Substitutions in a minibinder against a GspE N-terminal domain protein

The target is a type II secretion system protein GspE N-terminal domain-containing protein from unclassified Planctomycetota, possibly a single domain of it: MANIQRMTPKRLGEIFTHSGLITNEQLEEALADQKKTGKHLGELLVERGYVTERDVAEAIATQFSLPYLSPAQYFSPGEVAKSVPVEVMRTHHLVPIDKLGKILMVVIAGPVDSEVLEQIEADTKTTLQIYVGTISDVNEAIDKLSETARRQKDKTSSE

The starting design is a 63-residue helical minibinder: SLYDSLSDSDQRIYIAFEGIARLFRLRPSKVLEDQLFLLYELAKDPRFKKMIQEFINKYVYSQ

Structure prediction before any mutation:
């Protein structure tokens, strides 16, 4: 938990500039796009072709000593569909994939402040286990959870 | 392998165990310790429970 407290868009960009994958000019360009669009920095860098989705996932995993996990292998949408609000998932690029007792397994594809993670633990009464995934895999999983939660709500309402 | 022979339920626990065990070796904490004990209680397969217990004995109790 504490290892990801300082995971900000600027810090992620610094990892890429220090590695030589992007220039400072490319980073500043992407940060300006982020202010304009509200999109996540890693997502913008991938869209511009400056880095790959794997590069983003590796940077997060290396910086914060987090394991990699593809959501597609272990996704239990019915178990986790209403554990975290979809708005929180999209804002923080985070998706719950399974719950094992009080352990909520989540996959991130971008920076997440520790305060956000602590609030999720409080709201769900769980302890988090954090994994890193690619932007595409996380977005796909969020979409599946959003659809599952809507179907569960609609089914109950339309009896 | 052990993983491939586990039930679906135990396979989910195994994935959590791998992540928690890796983090515990790097930086032990009470939170991770409590998670290890919980995974031991949730696991069903005796071989897998033994694996978790051996990890706890080696890294939790010897620390």
């Amino acid at each position: 938990m504490a290892n990801i407290q300082r995971m900000t868009p600027k810090r992620l960009g610094e990892i890429f500039t220090h590695s030589g994958l992007i220039t400072n000019e490319q980073l500043e360009e992407a940060l300006a796009d982020q202010k304009k669009t509200g999109k996540h920095l890693g997502e913008l860098l991938v869209e511009r072709g400056y880095v790959t989705e794997r590069d983003v996932a590796e940077a997060i995993a290396t910086q914060f000593s987090l394991p990699y996990l593809s959501p597609a292998q272990y996704f239990s949408p019915g178990e986790v569909a209403k554990s975290v609000p979809v708005e929180v998932m999209r804002t923080h690029h985070l998706v719950p994939i399974d719950k094992l007792g009080k352990i909520l397994m989540v996959v991130i594809a971008g920076p997440v402040d520790s305060e956000v993670l602590e609030q999720i633990e409080a709201d769900t009464k769980t302890t988090l286990q954090i994994y890193v995934g690619t932007i595409s895999d996380v977005n796909e999983a969020i979409d599946k959870l959003s659809e599952t939660a809507r179907r569960q709500k609609d089914k109950t309402s339309s009896e | 392998s052990l993983y491939d022979s586990l039930s679906d339920s135990d396979q989910r626990i195994y994935i959590a165990f791998e992540g928690i065990a890796r983090l515990f070796r790097l930086r032990p904490s009470k939170v991770l310790e409590d998670q290890l004990f919980l995974l031991y209680e949730l696991a069903k397969d005796p071989r897998f429970k033994k694996m978790i217990q051996e990890f706890i004995n080696k890294y939790v109790y010897s620390q």

All structures and outcomes here are computed predictions; nothing is measured.

The site lies mostly on the target's strands. On binder helix 1, R12 forms a salt bridge with target D98 and, like I13, rests on target L100. Binder I15 lies against target L69, Y74 and M105, with a backbone hydrogen bond to Y131, while binder A16 and I20 meet target M105 and Q129 respectively. On helix 2, Q35 hydrogen bonds to target T127 and the L128 backbone, L38 and L39 cover target I103, and L42 covers target L100. Each round is built on, and compared with, the best design so far, called the incumbent.

Round 1 tries I15V+A16S, and the variant is predicted to bind more weakly. It has no reliable pose, so only the old contacts offer clues. Valine has less reach toward target L69, Y74 and M105, and serine puts a hydroxyl where alanine meets the nonpolar M105. Either could be costly. The starting design stays.

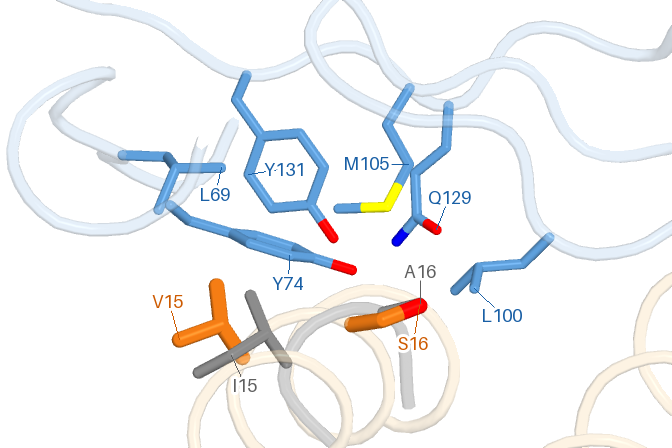
Binder I15V+A16S, with old side chains in gray, new ones in orange, and target residues including L69, Y74, M105 and Y131 in blue. Dashes in these pictures mark polar contacts in a single prediction; the text goes by what most predictions agree on, which may be fewer bonds.

In round 2, R12K+L38M gives weaker predicted binding and is dropped. The variant cannot be placed with confidence. Lysine keeps the charge but lacks the broad guanidinium group that arginine offers target D98, and methionine is more flexible than the leucine on target I103. Their effects cannot be separated.

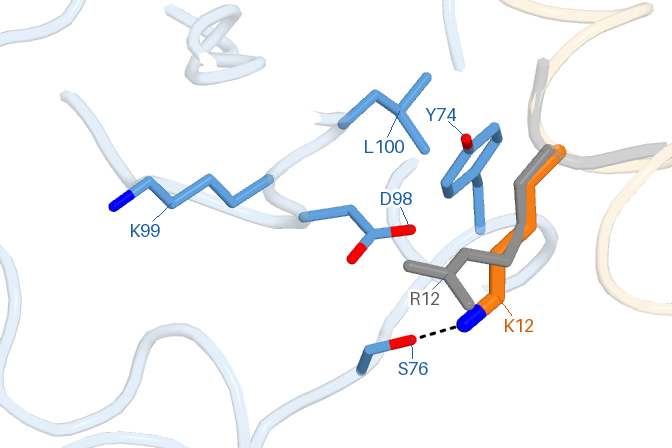
Binder R12K beside target D98, K99 and L100.

Round 3 makes I13V alone, and predicted binding is about unchanged. Isoleucine rests on target L100, whereas valine only grazes L100 and Y74, so close packing here seems to add little. The incumbent keeps I13.

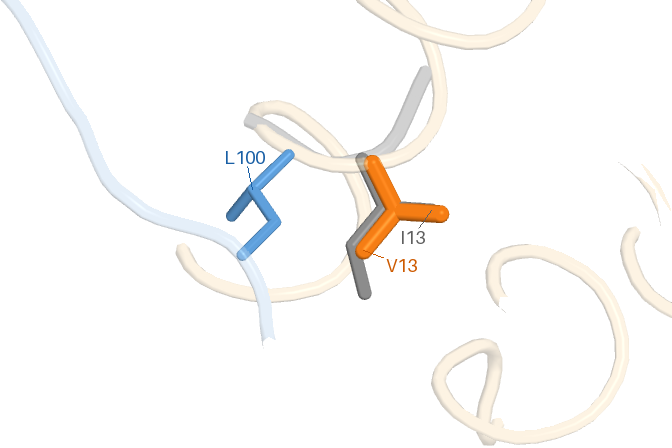
Binder I13V next to target L100.

With R12K+I15V, the round 4 design is predicted to bind more weakly. No dependable pose emerges. Altering the salt bridge to target D98 while trimming the side chain on L69, Y74 and M105 may loosen helix 1, though neither substitution is tested alone. Both are discarded.

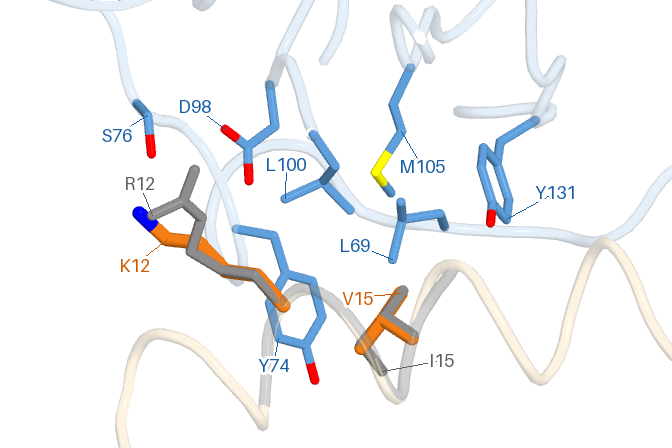
Binder R12K+I15V laid onto the incumbent's pose, with target L69, Y74, D98 and M105.

Round 5 brings V31K+L38E, which is predicted to bind more tightly. Binder V31 only brushes target T127, but the longer lysine lies against T127 and M1 and forms a salt bridge with E121. At binder position 38, glutamate keeps leucine's contact with target I103 and adds a hydrogen bond to the K102 backbone. Both new side chains offer a carbon stem for packing and a charged tip for a polar partner, which plausibly suits the rim of this site.

Elsewhere, binder L42 gains contact with target G101, binder I15 loses its backbone bond to target Y131, and binder Q35 loses its packing against target T127. The two substitutions share the credit and enter the incumbent together.

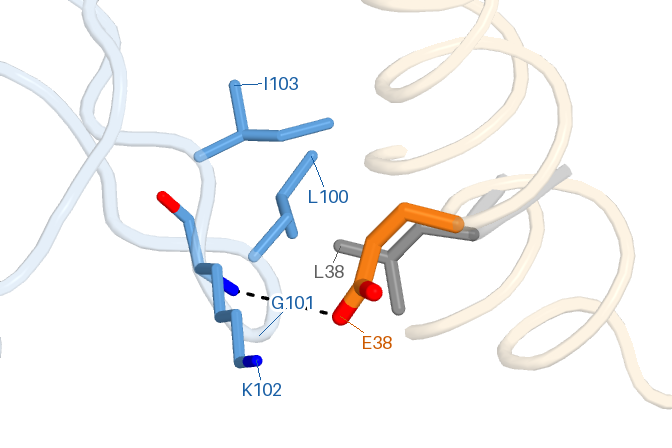
Binder L38E with target L100, G101, K102 and I103.

Round 6 tests L23Q, and predicted binding tightens. Leucine sits against target P67, while glutamine only skims P67, Q129 and I130; binder K31 also loses touch with target M1. These contacts do not explain the gain, although a polar residue may be better suited to a partly exposed position. Q23 is carried forward.

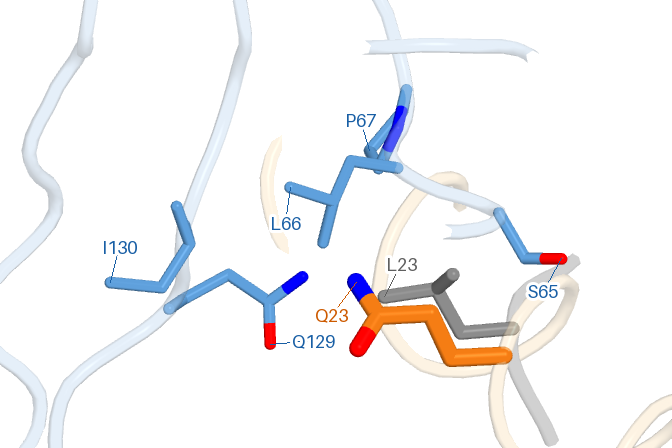
Binder L23Q among target S65, P67, Q129 and I130.

Round 7 combines I15V+Q35Y+E38D and is predicted to bind far more weakly. Its placement is too uncertain to yield new contacts. In the incumbent, Q35 hydrogen bonds to target T127 and the L128 backbone, an arrangement a bulky tyrosine is unlikely to copy. Aspartate may fall short of the target K102 backbone, and valine may reach target Y74 less well. Any of these could contribute, and none is kept.

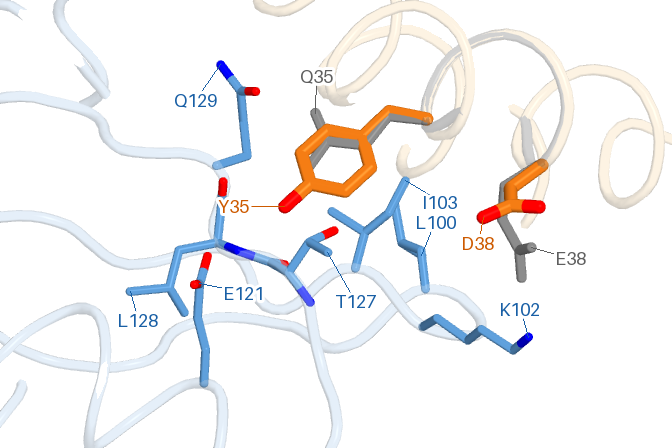
Binder Q35Y+E38D laid onto the incumbent's pose, with target K102, I103, T127 and L128.

For G19A+R22M in round 8, the prediction is tighter binding. Binder G19 hardly reaches target Q129 and Y131, whereas alanine's methyl group settles against P67 and Y131. Alanine also favors a helix more than glycine does. At binder position 22, arginine grazes target P67 and methionine grazes S65 and P67. The contacts point toward A19, but the round does not isolate it. Both join the incumbent.

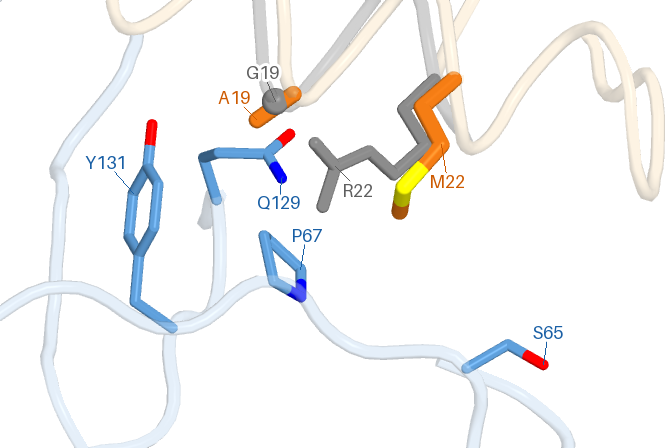
Binder G19A+R22M facing target S65, P67, Q129 and Y131.

Round 9, M22I+L32A+E38Q, is predicted to bind more weakly. Binder I22 loses methionine's faint contact with target S65 and P67, and binder A32 loses leucine's with target Q129. Binder Q38 still touches target K102 and bonds to its backbone, but leaves I103 and carries no charge. Several small losses may add up, and the incumbent stands.

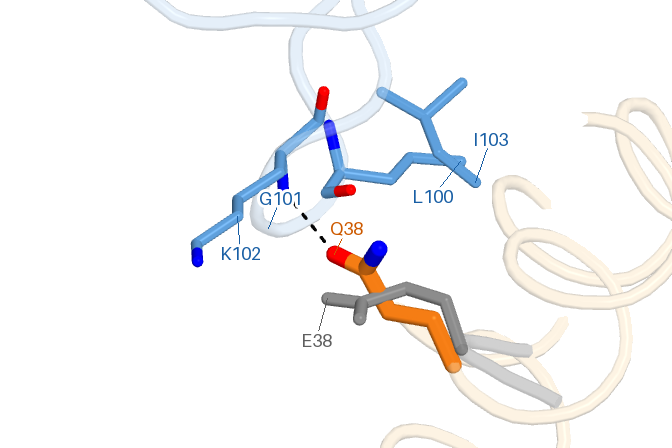
Binder E38Q near target G101, K102 and I103.

In round 10, I15W+L42T makes predicted binding much weaker. Tryptophan keeps the contact with target Y74 and adds L69 and a backbone hydrogen bond to Y131. The smaller, polar threonine loses leucine's hold on target L100 and G101. Uncovering L100 is a plausible cause, although the large indole ring could carry a cost of its own. Neither substitution is retained.

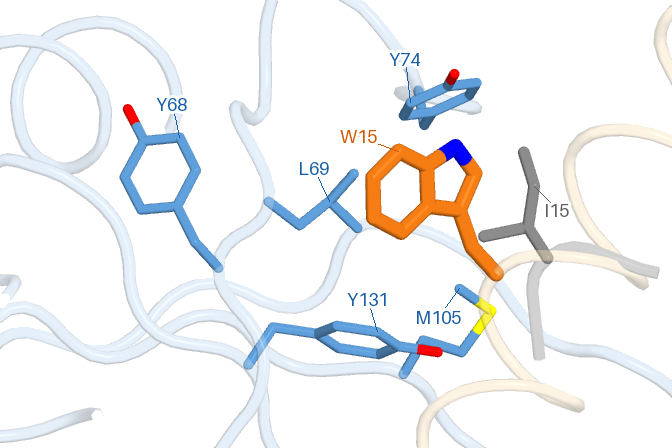
Binder I15W with target L69, Y74, M105 and Y131.

Round 11 introduces R27K+I56L, which is predicted to bind about as tightly as the incumbent. Binder R27, in a loop, has only a glancing contact with target N3, and lysine has no lasting one. Position 56, on binder helix 3, has no stable target contact with either side chain. Both seem peripheral, and the incumbent is unchanged.

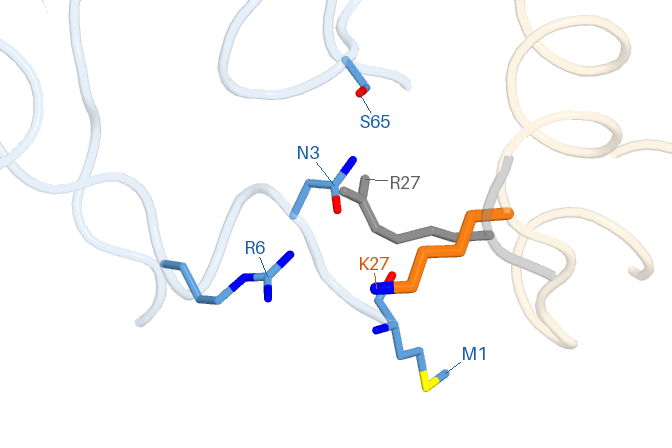
Binder R27K with target M1, N3, R6 and S65.

Round 12 makes D8T+Q11K+I20A, and the result is predicted to bind more tightly. Binder positions 8 and 11 do not engage the target before or after. Binder I20 presses on target Q129, which alanine only brushes. Around it, binder A16 gains a backbone hydrogen bond to target Q129, binder Q23 trades a hydrogen bond with Q129 for one with the target S65 backbone, and binder I15 gains contact with target Y131. Binder A19 and E38 lose their packing on target P67 and I103 respectively.

A smaller residue at 20 may let helix 1 reseat against the strand, but the other substitutions make the binder more positive and could also matter. All three are carried forward.

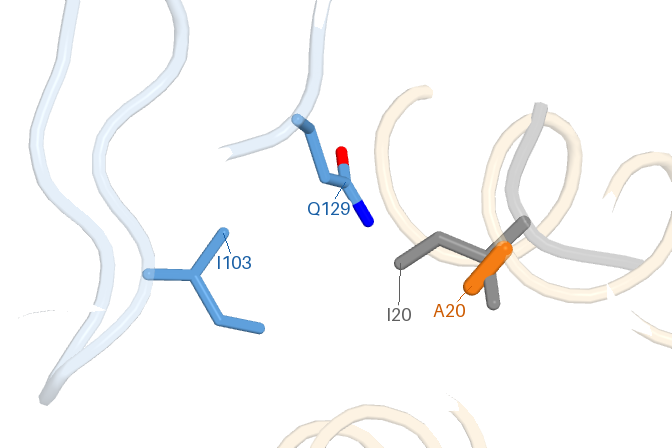
Binder I20A opposite target I103 and Q129.

Q23K, in round 13, leaves predicted binding essentially level. Glutamine's hydrogen bond to the target S65 backbone gives way to lysine's light contact with S65 and L66. That bond therefore seems dispensable, or its loss is offset. The incumbent keeps Q23.

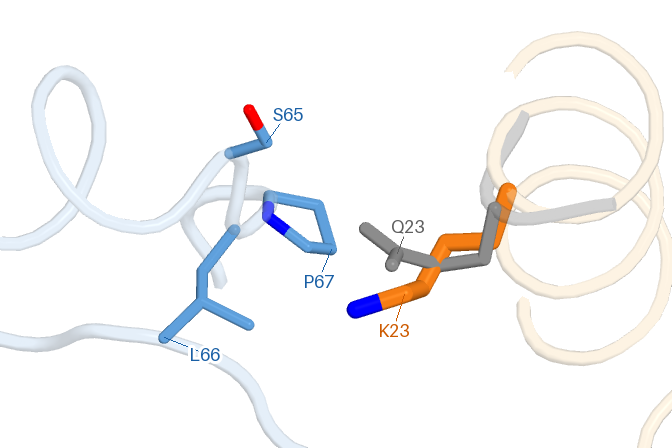
Binder Q23K beside target S65, L66 and P67.

Round 14 pairs A20L+E38Q and is predicted to bind far more weakly. Leucine, despite its bulk, still only grazes target Q129. Binder Q38 keeps the bond to the target K102 backbone but shifts its packing from G101 and K102 to I103. Binder A16 gains contact with target M105, and binder A19 and Q23 with target P67. Against that, binder I15 leaves target Y131, and binder Q23 and Q35 lose hydrogen bonds to target S65 and Q129 respectively. This partly reverses round 12, suggesting that bulk at 20 unseats helix 1, though the lost charge at 38 may contribute. The pair is dropped.

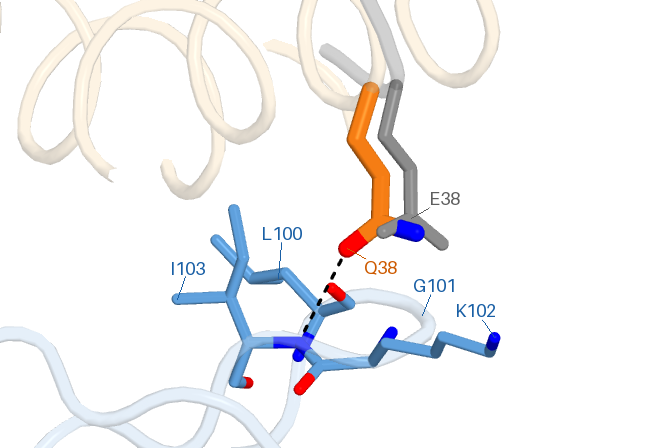
Binder E38Q alongside target L100, G101, K102 and I103.

Round 15 tries M22W, with no appreciable change in predicted binding. In the incumbent, M22 now lies against target L66 and P67. Tryptophan adds S65, but binder I15 and K31 lose their packing on target Y131 and T127 respectively. The gain and losses may cancel, and M22 stays.

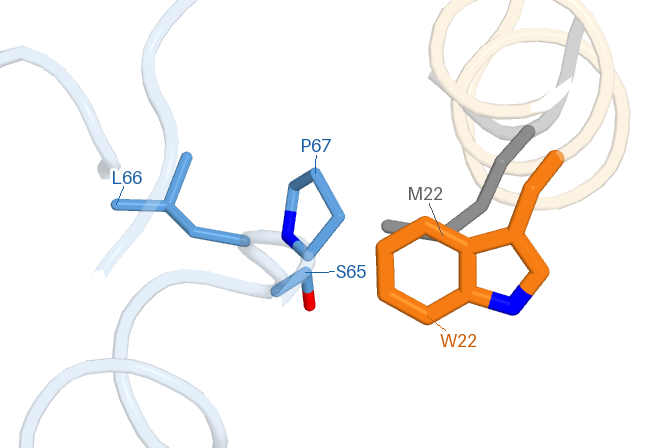
Binder M22W with target S65, L66 and P67.

In round 16, A16Y+E38Q is predicted to bind more weakly. Tyrosine keeps the backbone bond to target Q129, hydrogen bonds to D98, and spreads over D98, L100, I103, M105 and Q129. Binder R12 leaves target L100 and gains a bond to the K99 backbone. Binder Q38 again keeps its backbone bond while moving its packing from target G101 and K102 to I103. The ring may crowd R12, or the loss of glutamate may outweigh the added contacts. The incumbent holds.

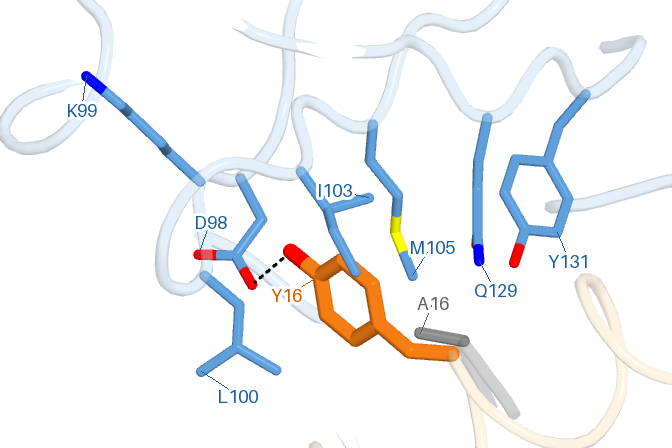
Binder A16Y among target D98, L100, I103, M105 and Q129.

The best design is the round 12 incumbent, carrying D8T+Q11K+G19A+I20A+R22M+L23Q+V31K+L38E. It is predicted to bind far more tightly than the start, and its interface is modelled with confidence.

Its sequence is: SLYDSLSTSDKRIYIAFEAAAMQFRLRPSKKLEDQLFELYELAKDPRFKKMIQEFINKYVYSQ

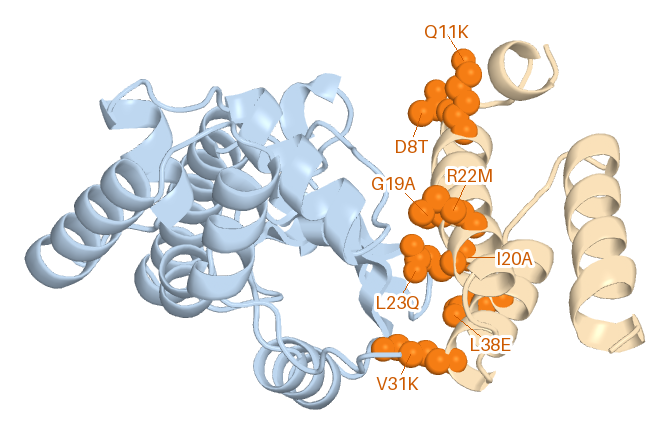
The whole final complex, with the target in pale blue, the binder in pale orange, and side chains that differ from the start as orange spheres.

Against this target, the predictions favor two helices that combine nonpolar packing with well-placed polar groups. On binder helix 1, that means arginine at 12 for target D98 and L100, isoleucine at 15 for target Y74 and Y131, and small alanines at 16, 19 and 20 facing target Q129 and Y131. Binder position 23 does better with glutamine or lysine than with leucine, while 13 accepts isoleucine or valine, and 22 methionine or tryptophan.

On binder helix 2, they favor lysine at 31 for target E121, glutamine at 35 for hydrogen bonds along target T127 to Q129, glutamate at 38 for the target K102 backbone, and leucines at 39 and 42 over target I103 and L100.

The predictions disfavor binders with lysine at 12, valine or tryptophan at 15, serine or tyrosine at 16, a bulky residue at 20 or 35, a shortened or neutralized E38, or threonine at 42. Each of these warnings comes from combined substitutions, so individual blame remains uncertain. Extra contacts from a large aromatic ring never come with tighter predicted binding in these rounds.